The target is a DUF6966 domain-containing protein from the Brucella/Ochrobactrum group.

Target sequence: MHPDLATLCSDVDKIVAILRTHNVHGWASVLEKGASEIRLSDFHGVIRILHCYGGMGTLNDIIIYEQDGRLFDALRTRIYQKADAIRAEENTIARAGFNPLT

Starting minibinder: MSERARAYARAYQADPRSAEVERLVDDVVEELLGDPGFGEVLQEASDEDALREGLARWILERLN

In silico complex, binder last:
Amino acid sequence: MHPDLATLCSDVDKIVAILRTHNVHGWASVLEKGASEIRLSDFHGVIRILHCYGGMGTLNDIIIYEQDGRLFDALRTRIYQKADAIRAEENTIARAGFNPLT
Amino acid sequence: MSERARAYARAYQADPRSAEVERLVDDVVEELLGDPGFGEVLQEASDEDALREGLARWILERLN
């Protein structure tokens, strides 16, 4: 597995553990599915993770209080940055070598 | 509302534990992540069964 994908999955495992400890099971389930897809070499896992980020009502609205809150906030940001960078790199490769929808 | 989401709701009504529900649930959830109010379904789900039920209810309330 590419090192960037491996570290993304590791960060997802950590944020999922925090979410489940704080009884946020629905978001944890979505993120777990994304990581499992990546581990199976399914790039859609990166896209699924990114779909958790957006406007109102998304993972961005979740607040984790107390000592886990700072780590949760850092992981949420780092996961987005890694996933977005990986998607951007993959889109550049695809456009250079293949037209995916014709 | 996509045909995949409608198919999920139909499959859930027929048999909540079916292989079809299992196959569709994650992709239908992903599709709805951008819709207003759907995040509440994810926040309120106490386990996988509750998530599947909440998803079906969300779709059925909004069929068009």

All structures and outcomes here are computed predictions, not laboratory measurements.

The first candidate, D26E+E30D+L33I+E48R, is expected to be a much weaker binder than the starting design, which serves as the reference. In the reference, D26 forms a salt bridge with target K33, E30 pairs with target R48, L33 lies against target W27, H51 and C52, and E48 hydrogen-bonds to target S29. The candidate has no reliable placement. Even conservative substitutions alter reach and branching, though the charge reversal could also be responsible.

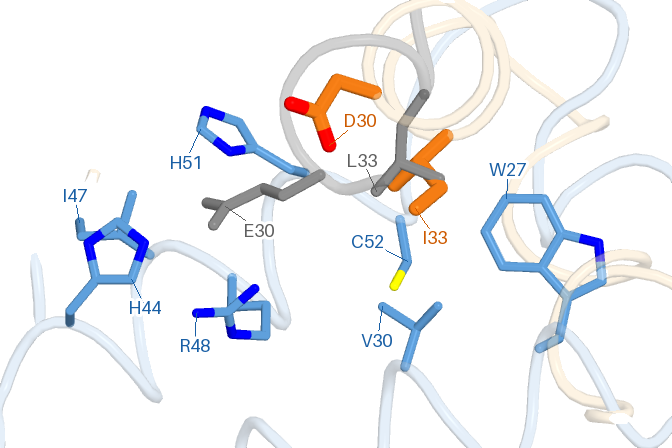
E30D and L33I overlaid on the reference pose near target W27, R48 and H51, with old side chains gray, new ones orange and target residues blue. Only one of the repeated predictions is pictured each time, with dashes for its possible hydrogen bonds; the text follows the consensus of the predictions, so the two can differ.

D26K+D27T+L33E+A45V is also predicted to bind much more weakly. It removes the acids paired with target K33 and R48 and puts a charge where leucine meets target W27. Either could explain why no dependable complex emerges.

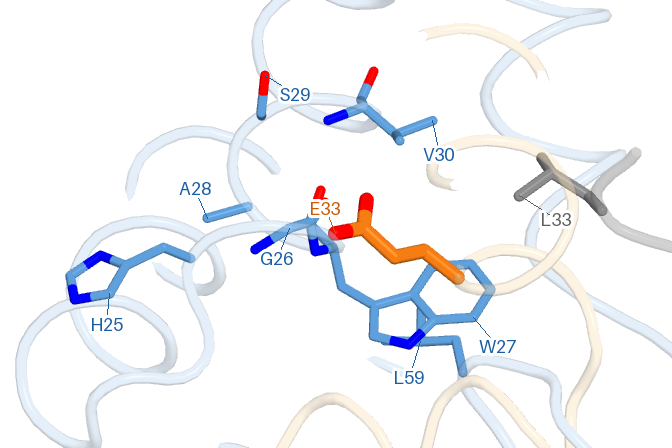
L33E overlaid on the reference pose, with target W27 and V30.

With V25L+E48Q, a much stronger binder is expected. Q48, in helix 4, exchanges the hydrogen bond to target S29 for side-chain and backbone hydrogen bonds with target H25. Binder A45 gains backbone-to-backbone bonds with target H25 and G26, and binder L51 settles against that histidine, while binder L33 loses target C52. Neither valine nor leucine at binder position 25 makes a lasting contact, so the neutral amide is the likelier cause, but it is not tested alone. This candidate becomes the reference.

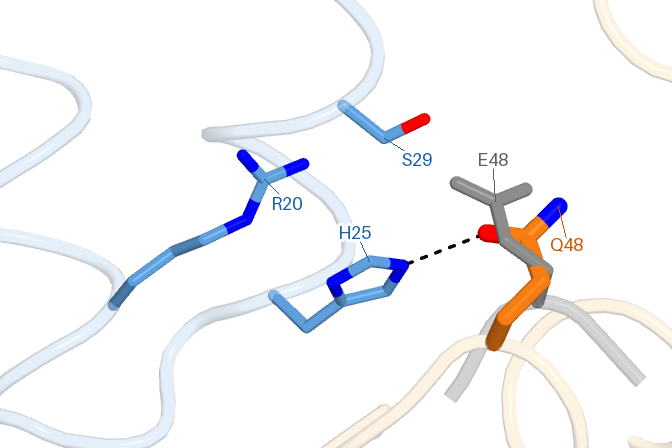
E48Q with target R20, H25 and S29.

E30Q+L33I+L42A+A45L is expected to be a much weaker binder than the new reference. Its position on the target is unresolved. Glutamine lacks the charge that E30 offers target R48, and alanine is probably too small to cover target G26, W27 and V30 as L42 does.

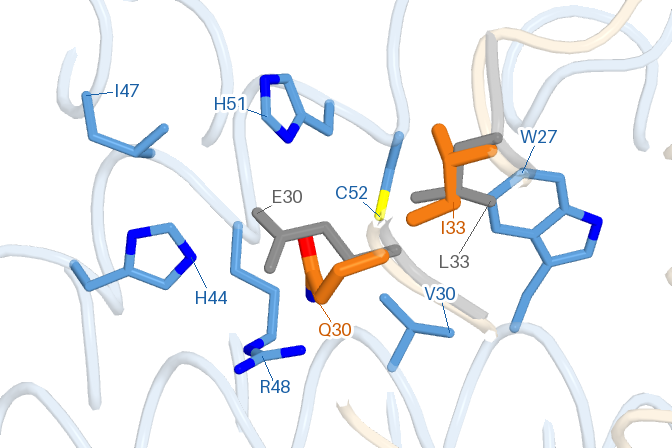
E30Q and L33I overlaid on the reference pose, with target W27, H44, R48 and H51.

For Y12V+Q43Y, the prediction is a much weaker binder. Y43 keeps the glutamine's contact with target I62 and adds target V24 and W27, yet binder L42 and A45 lose their backbone bonds to the target. Binder position 12 has no persistent target contact, so shrinking it may act indirectly, by disturbing the binder's fold.

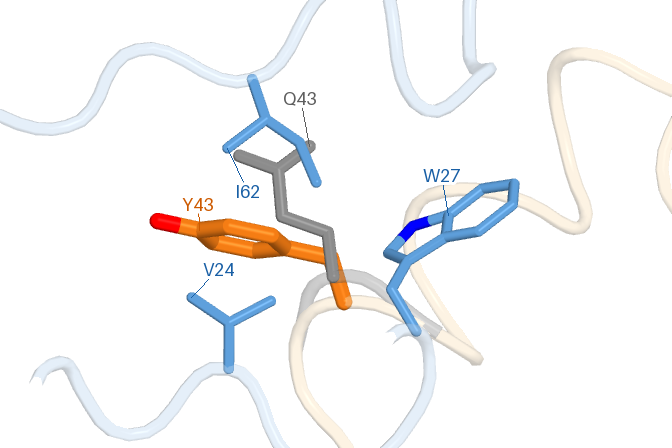
Q43Y with target V24, W27 and I62.

E30S+L42K is expected to bind far more weakly, and no trustworthy arrangement is found. Serine is likely too short to replace E30's hydrogen bonds to target H44 and H51, while lysine brings a charge to the nonpolar patch at target W27 and V30.

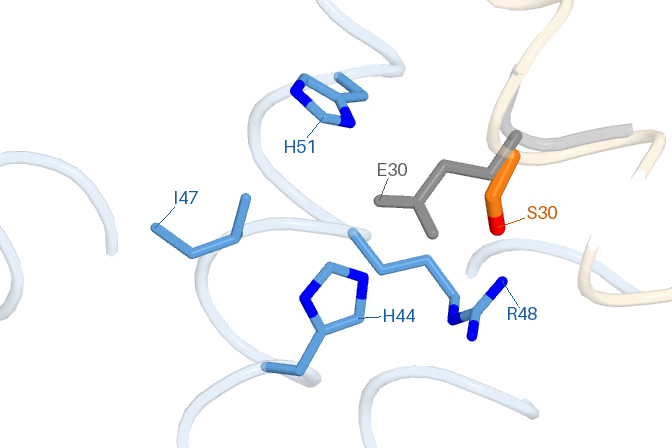
E30S overlaid on the reference pose, with target H44, R48 and H51.

A45I+D47Q gives a much weaker predicted binder. I45 keeps the backbone bond to target H25 but now only rests against target G26. Binder Q48 loses a hydrogen bond to target H25, and binder L51 loses its packing there. Position 47 merely grazes that histidine before and after, which suggests that the branched isoleucine is crowding the loop.

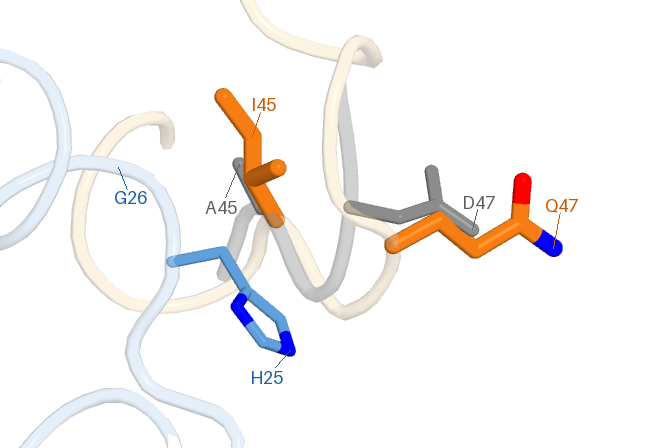
A45I and D47Q with target H25 and G26.

The candidate D26L+P36G+A45V+L51H is expected to be a much weaker binder and cannot be placed with confidence. It gives up the salt bridge to target K33 and alters two residues that hold target H25. Glycine may also loosen the binder loop.

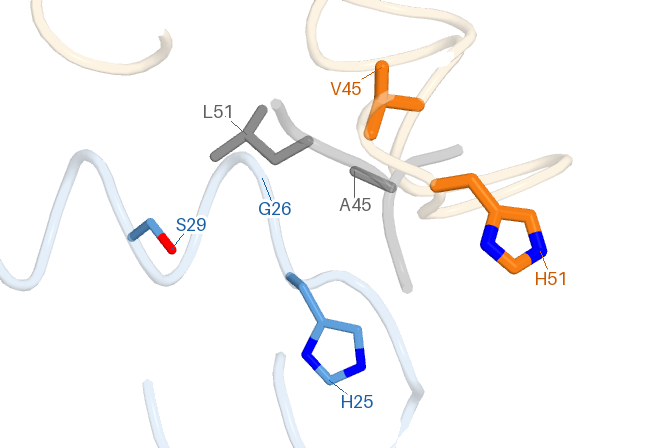
A45V and L51H with target H25, G26 and S29.

From L42F+A45R+S46R+Q48M, much weaker binding is again expected. The new contacts are uncertain, but larger side chains may obstruct the close backbone approach to target H25 and G26. Methionine also lacks the amide with which Q48 bonds to that histidine.

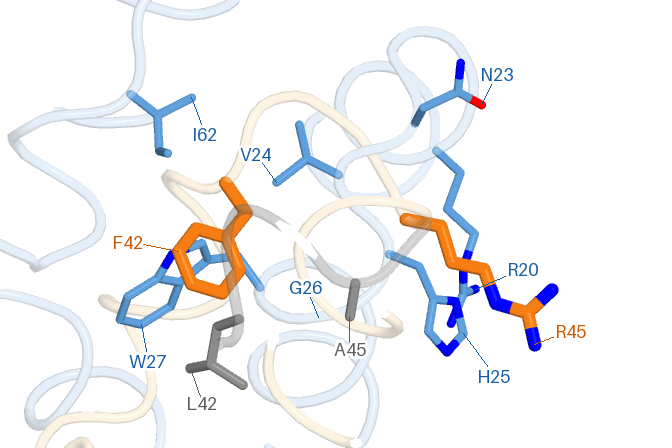
A45R and L42F overlaid on the reference pose, with target H25, G26 and W27.

E30Q+P36Y is predicted to be a much weaker binder, with no settled binding geometry. P36 makes no lasting target contact, so the loss of E30's charge opposite target R48 is a natural explanation. Replacing the proline could nevertheless reshape the loop.

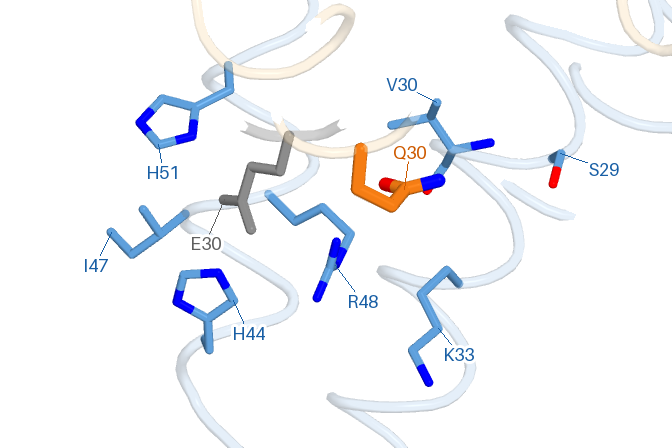
E30Q overlaid on the reference pose, with target H44, R48 and H51.

With L33A+A45V+Q48I+L51N, the expectation is a much weaker binder. It removes the leucines that cover target W27, H51 and H25, along with the amide at binder position 48. Lost packing and hydrogen bonding plausibly contribute, though the complex is too uncertain to show this.

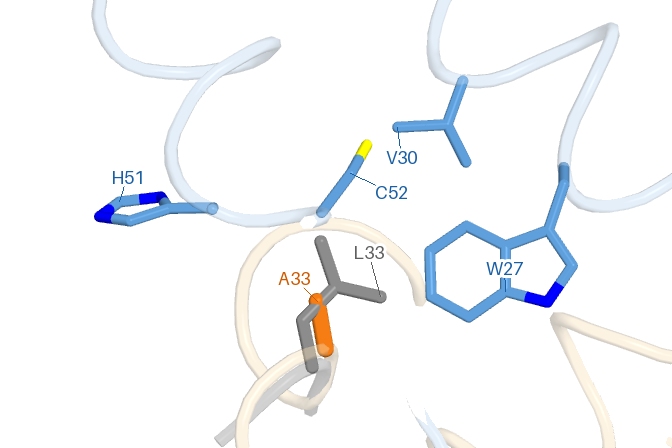
L33A overlaid on the reference pose, with target W27, H51 and C52.

V29T+D35E+S46T+Q48E is expected to be a weaker binder. E48 retains the glutamine's hydrogen bonds to target H25, and the other substituted positions still make little or no contact. Binder L51 gains packing against target G26, but binder A45 loses its backbone bond to that glycine. This loss may matter, although the contacts do not reveal which substitution causes it.

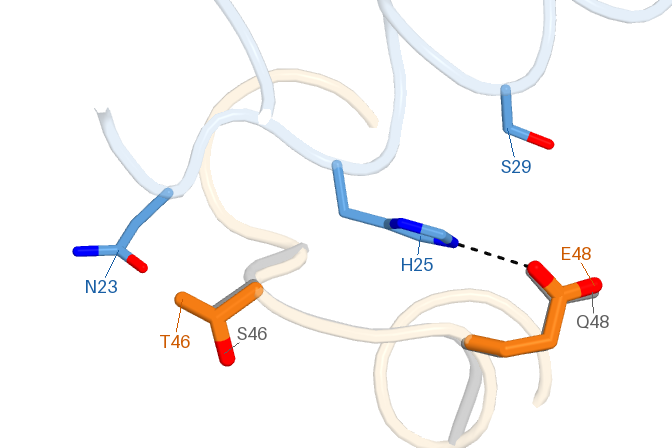
Q48E and S46T with target N23, H25 and S29.

D26Y+E30R+A45S+L51N comes out as a much weaker binder in the prediction, without a credible placement. Both replaced acids face basic target residues, K33 and R48, and the new arginine would probably repel the latter. The leucine beside target H25 is gone too.

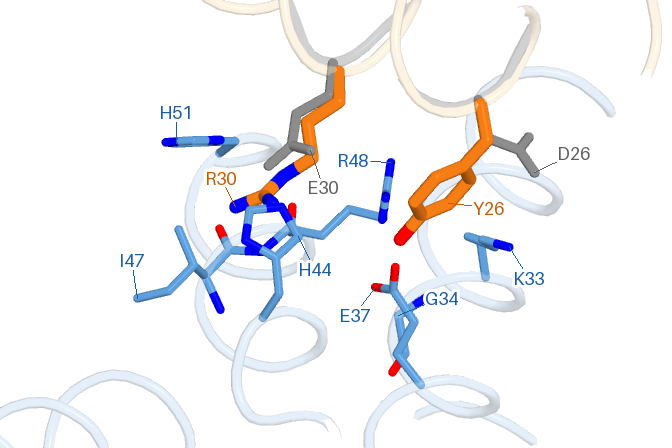
E30R and D26Y overlaid on the reference pose, with target K33, H44, R48 and H51.

Q13L+V29T+S46D+L51Y is expected to bind much more weakly, and its contacts cannot be assigned reliably. Of the replaced residues, only L51 makes substantial contact, with target H25. Tyrosine may be too bulky there, but the other substitutions cannot be excluded.

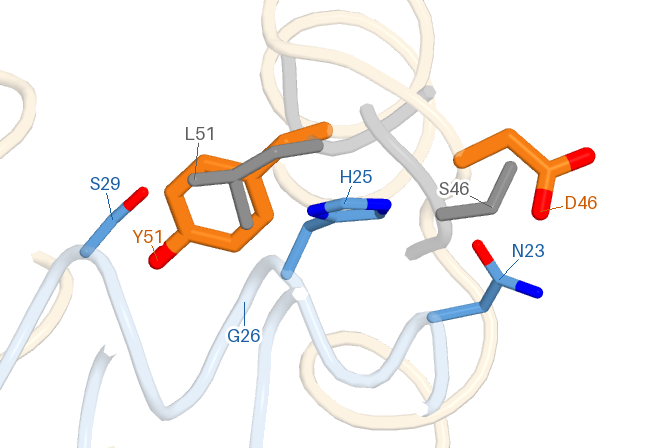
L51Y and S46D with target N23, H25 and G26.

For D27S+L33Y+L42I+A45L, a much weaker binder is predicted, with no well-defined complex. Serine removes a salt bridge to target R48. The other substitutions stay largely hydrophobic but change size or branching, which may spoil the fit around target G26 and W27.

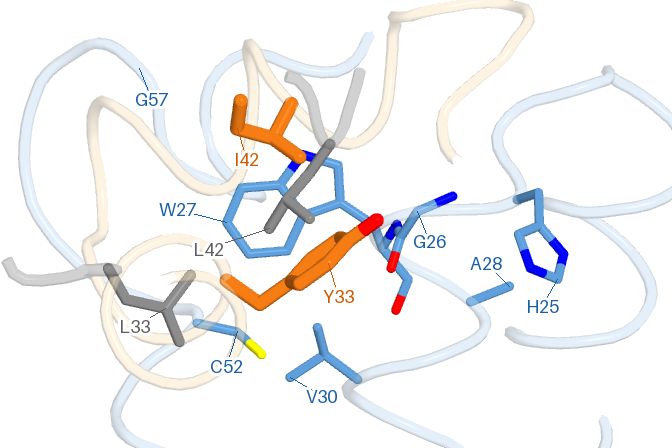
L42I and L33Y overlaid on the reference pose, with target G26, W27, V30 and C52.

V29T+E40M+Q43Y+S46T is expected to be a stronger binder. Where Q43 meets only target I62, the aromatic Y43 spans target V24 and I62, and binder G39 gains a backbone hydrogen bond to target W27. M40 just brushes target G57, while T29 and T46 remain peripheral. Unlike in Y12V+Q43Y, the backbone bonds to target H25 and G26 survive. Tyrosine may therefore help when those bonds are intact, although no substitution is isolated. All four carry forward into the new reference.

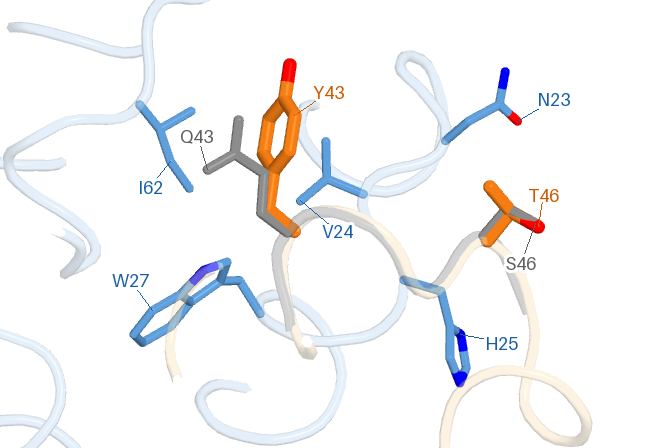
Q43Y and S46T with target N23, V24, H25, W27 and I62.

E30R+A45G+T46A+D47A is expected to be a much weaker binder than this reference and finds no convincing position. Arginine again replaces the acid facing target R48, and glycine may make the loop that pairs with target H25 and G26 too flexible.

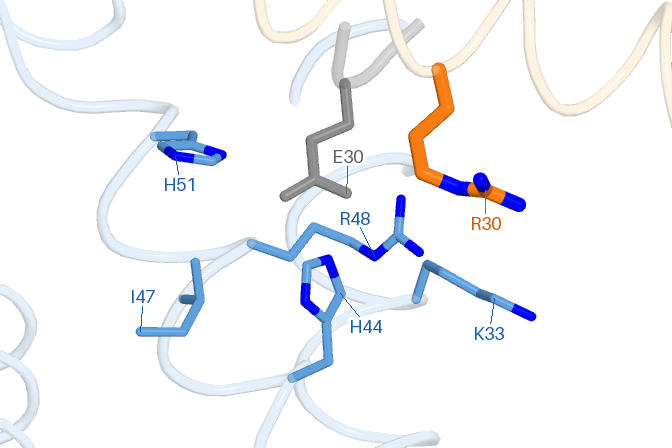
E30R overlaid on the reference pose, with target H44, R48 and H51.

With D26Y+A45N, predicted binding is much weaker. Y26 lies against target S29, V30 and K33 but cannot form the salt bridge. N45 touches target N23 instead of bonding to the backbone of target H25 and G26. Binder G39 and Q48 also lose hydrogen bonds, and binder L51 leaves target H25. The added packing apparently does not compensate.

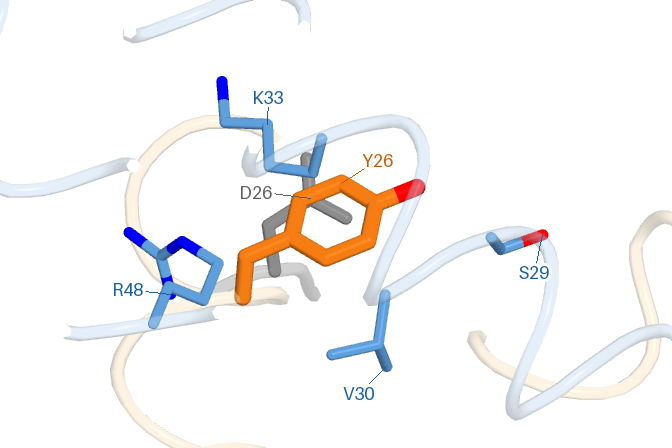
D26Y with target S29, V30, K33 and R48.

The best design overall carries V25L+V29T+E40M+Q43Y+S46T+E48Q. Its interface is confidently modelled, and it is expected to be a much stronger binder than the start.

Final sequence: MSERARAYARAYQADPRSAEVERLLDDVTEELLGDPGFGMVLYEATDQDALREGLARWILERLN

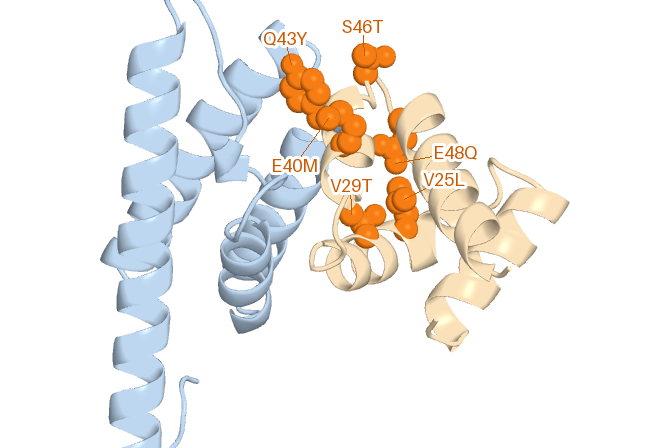
The final complex, with the target pale blue, the binder pale orange and side chains that differ from the start as orange spheres.

The predictions favor acids at binder positions 26, 27 and 30, facing target K33 and R48, with E30 also reaching target H44 and H51. They favor leucines at binder positions 33 and 42 around target W27, and accommodate tyrosine at 43 over target V24 and I62. At target H25 and G26, the preferred arrangement is a small alanine at binder position 45 for backbone pairing, a neutral glutamine at 48 and a leucine at 51. Because the substitutions come in groups, these preferences are inferences. The predictions argue against removing or reversing those acids, reshaping or charging the interface leucines, enlarging residue 45, and gaining side-chain contact at the cost of backbone hydrogen bonds.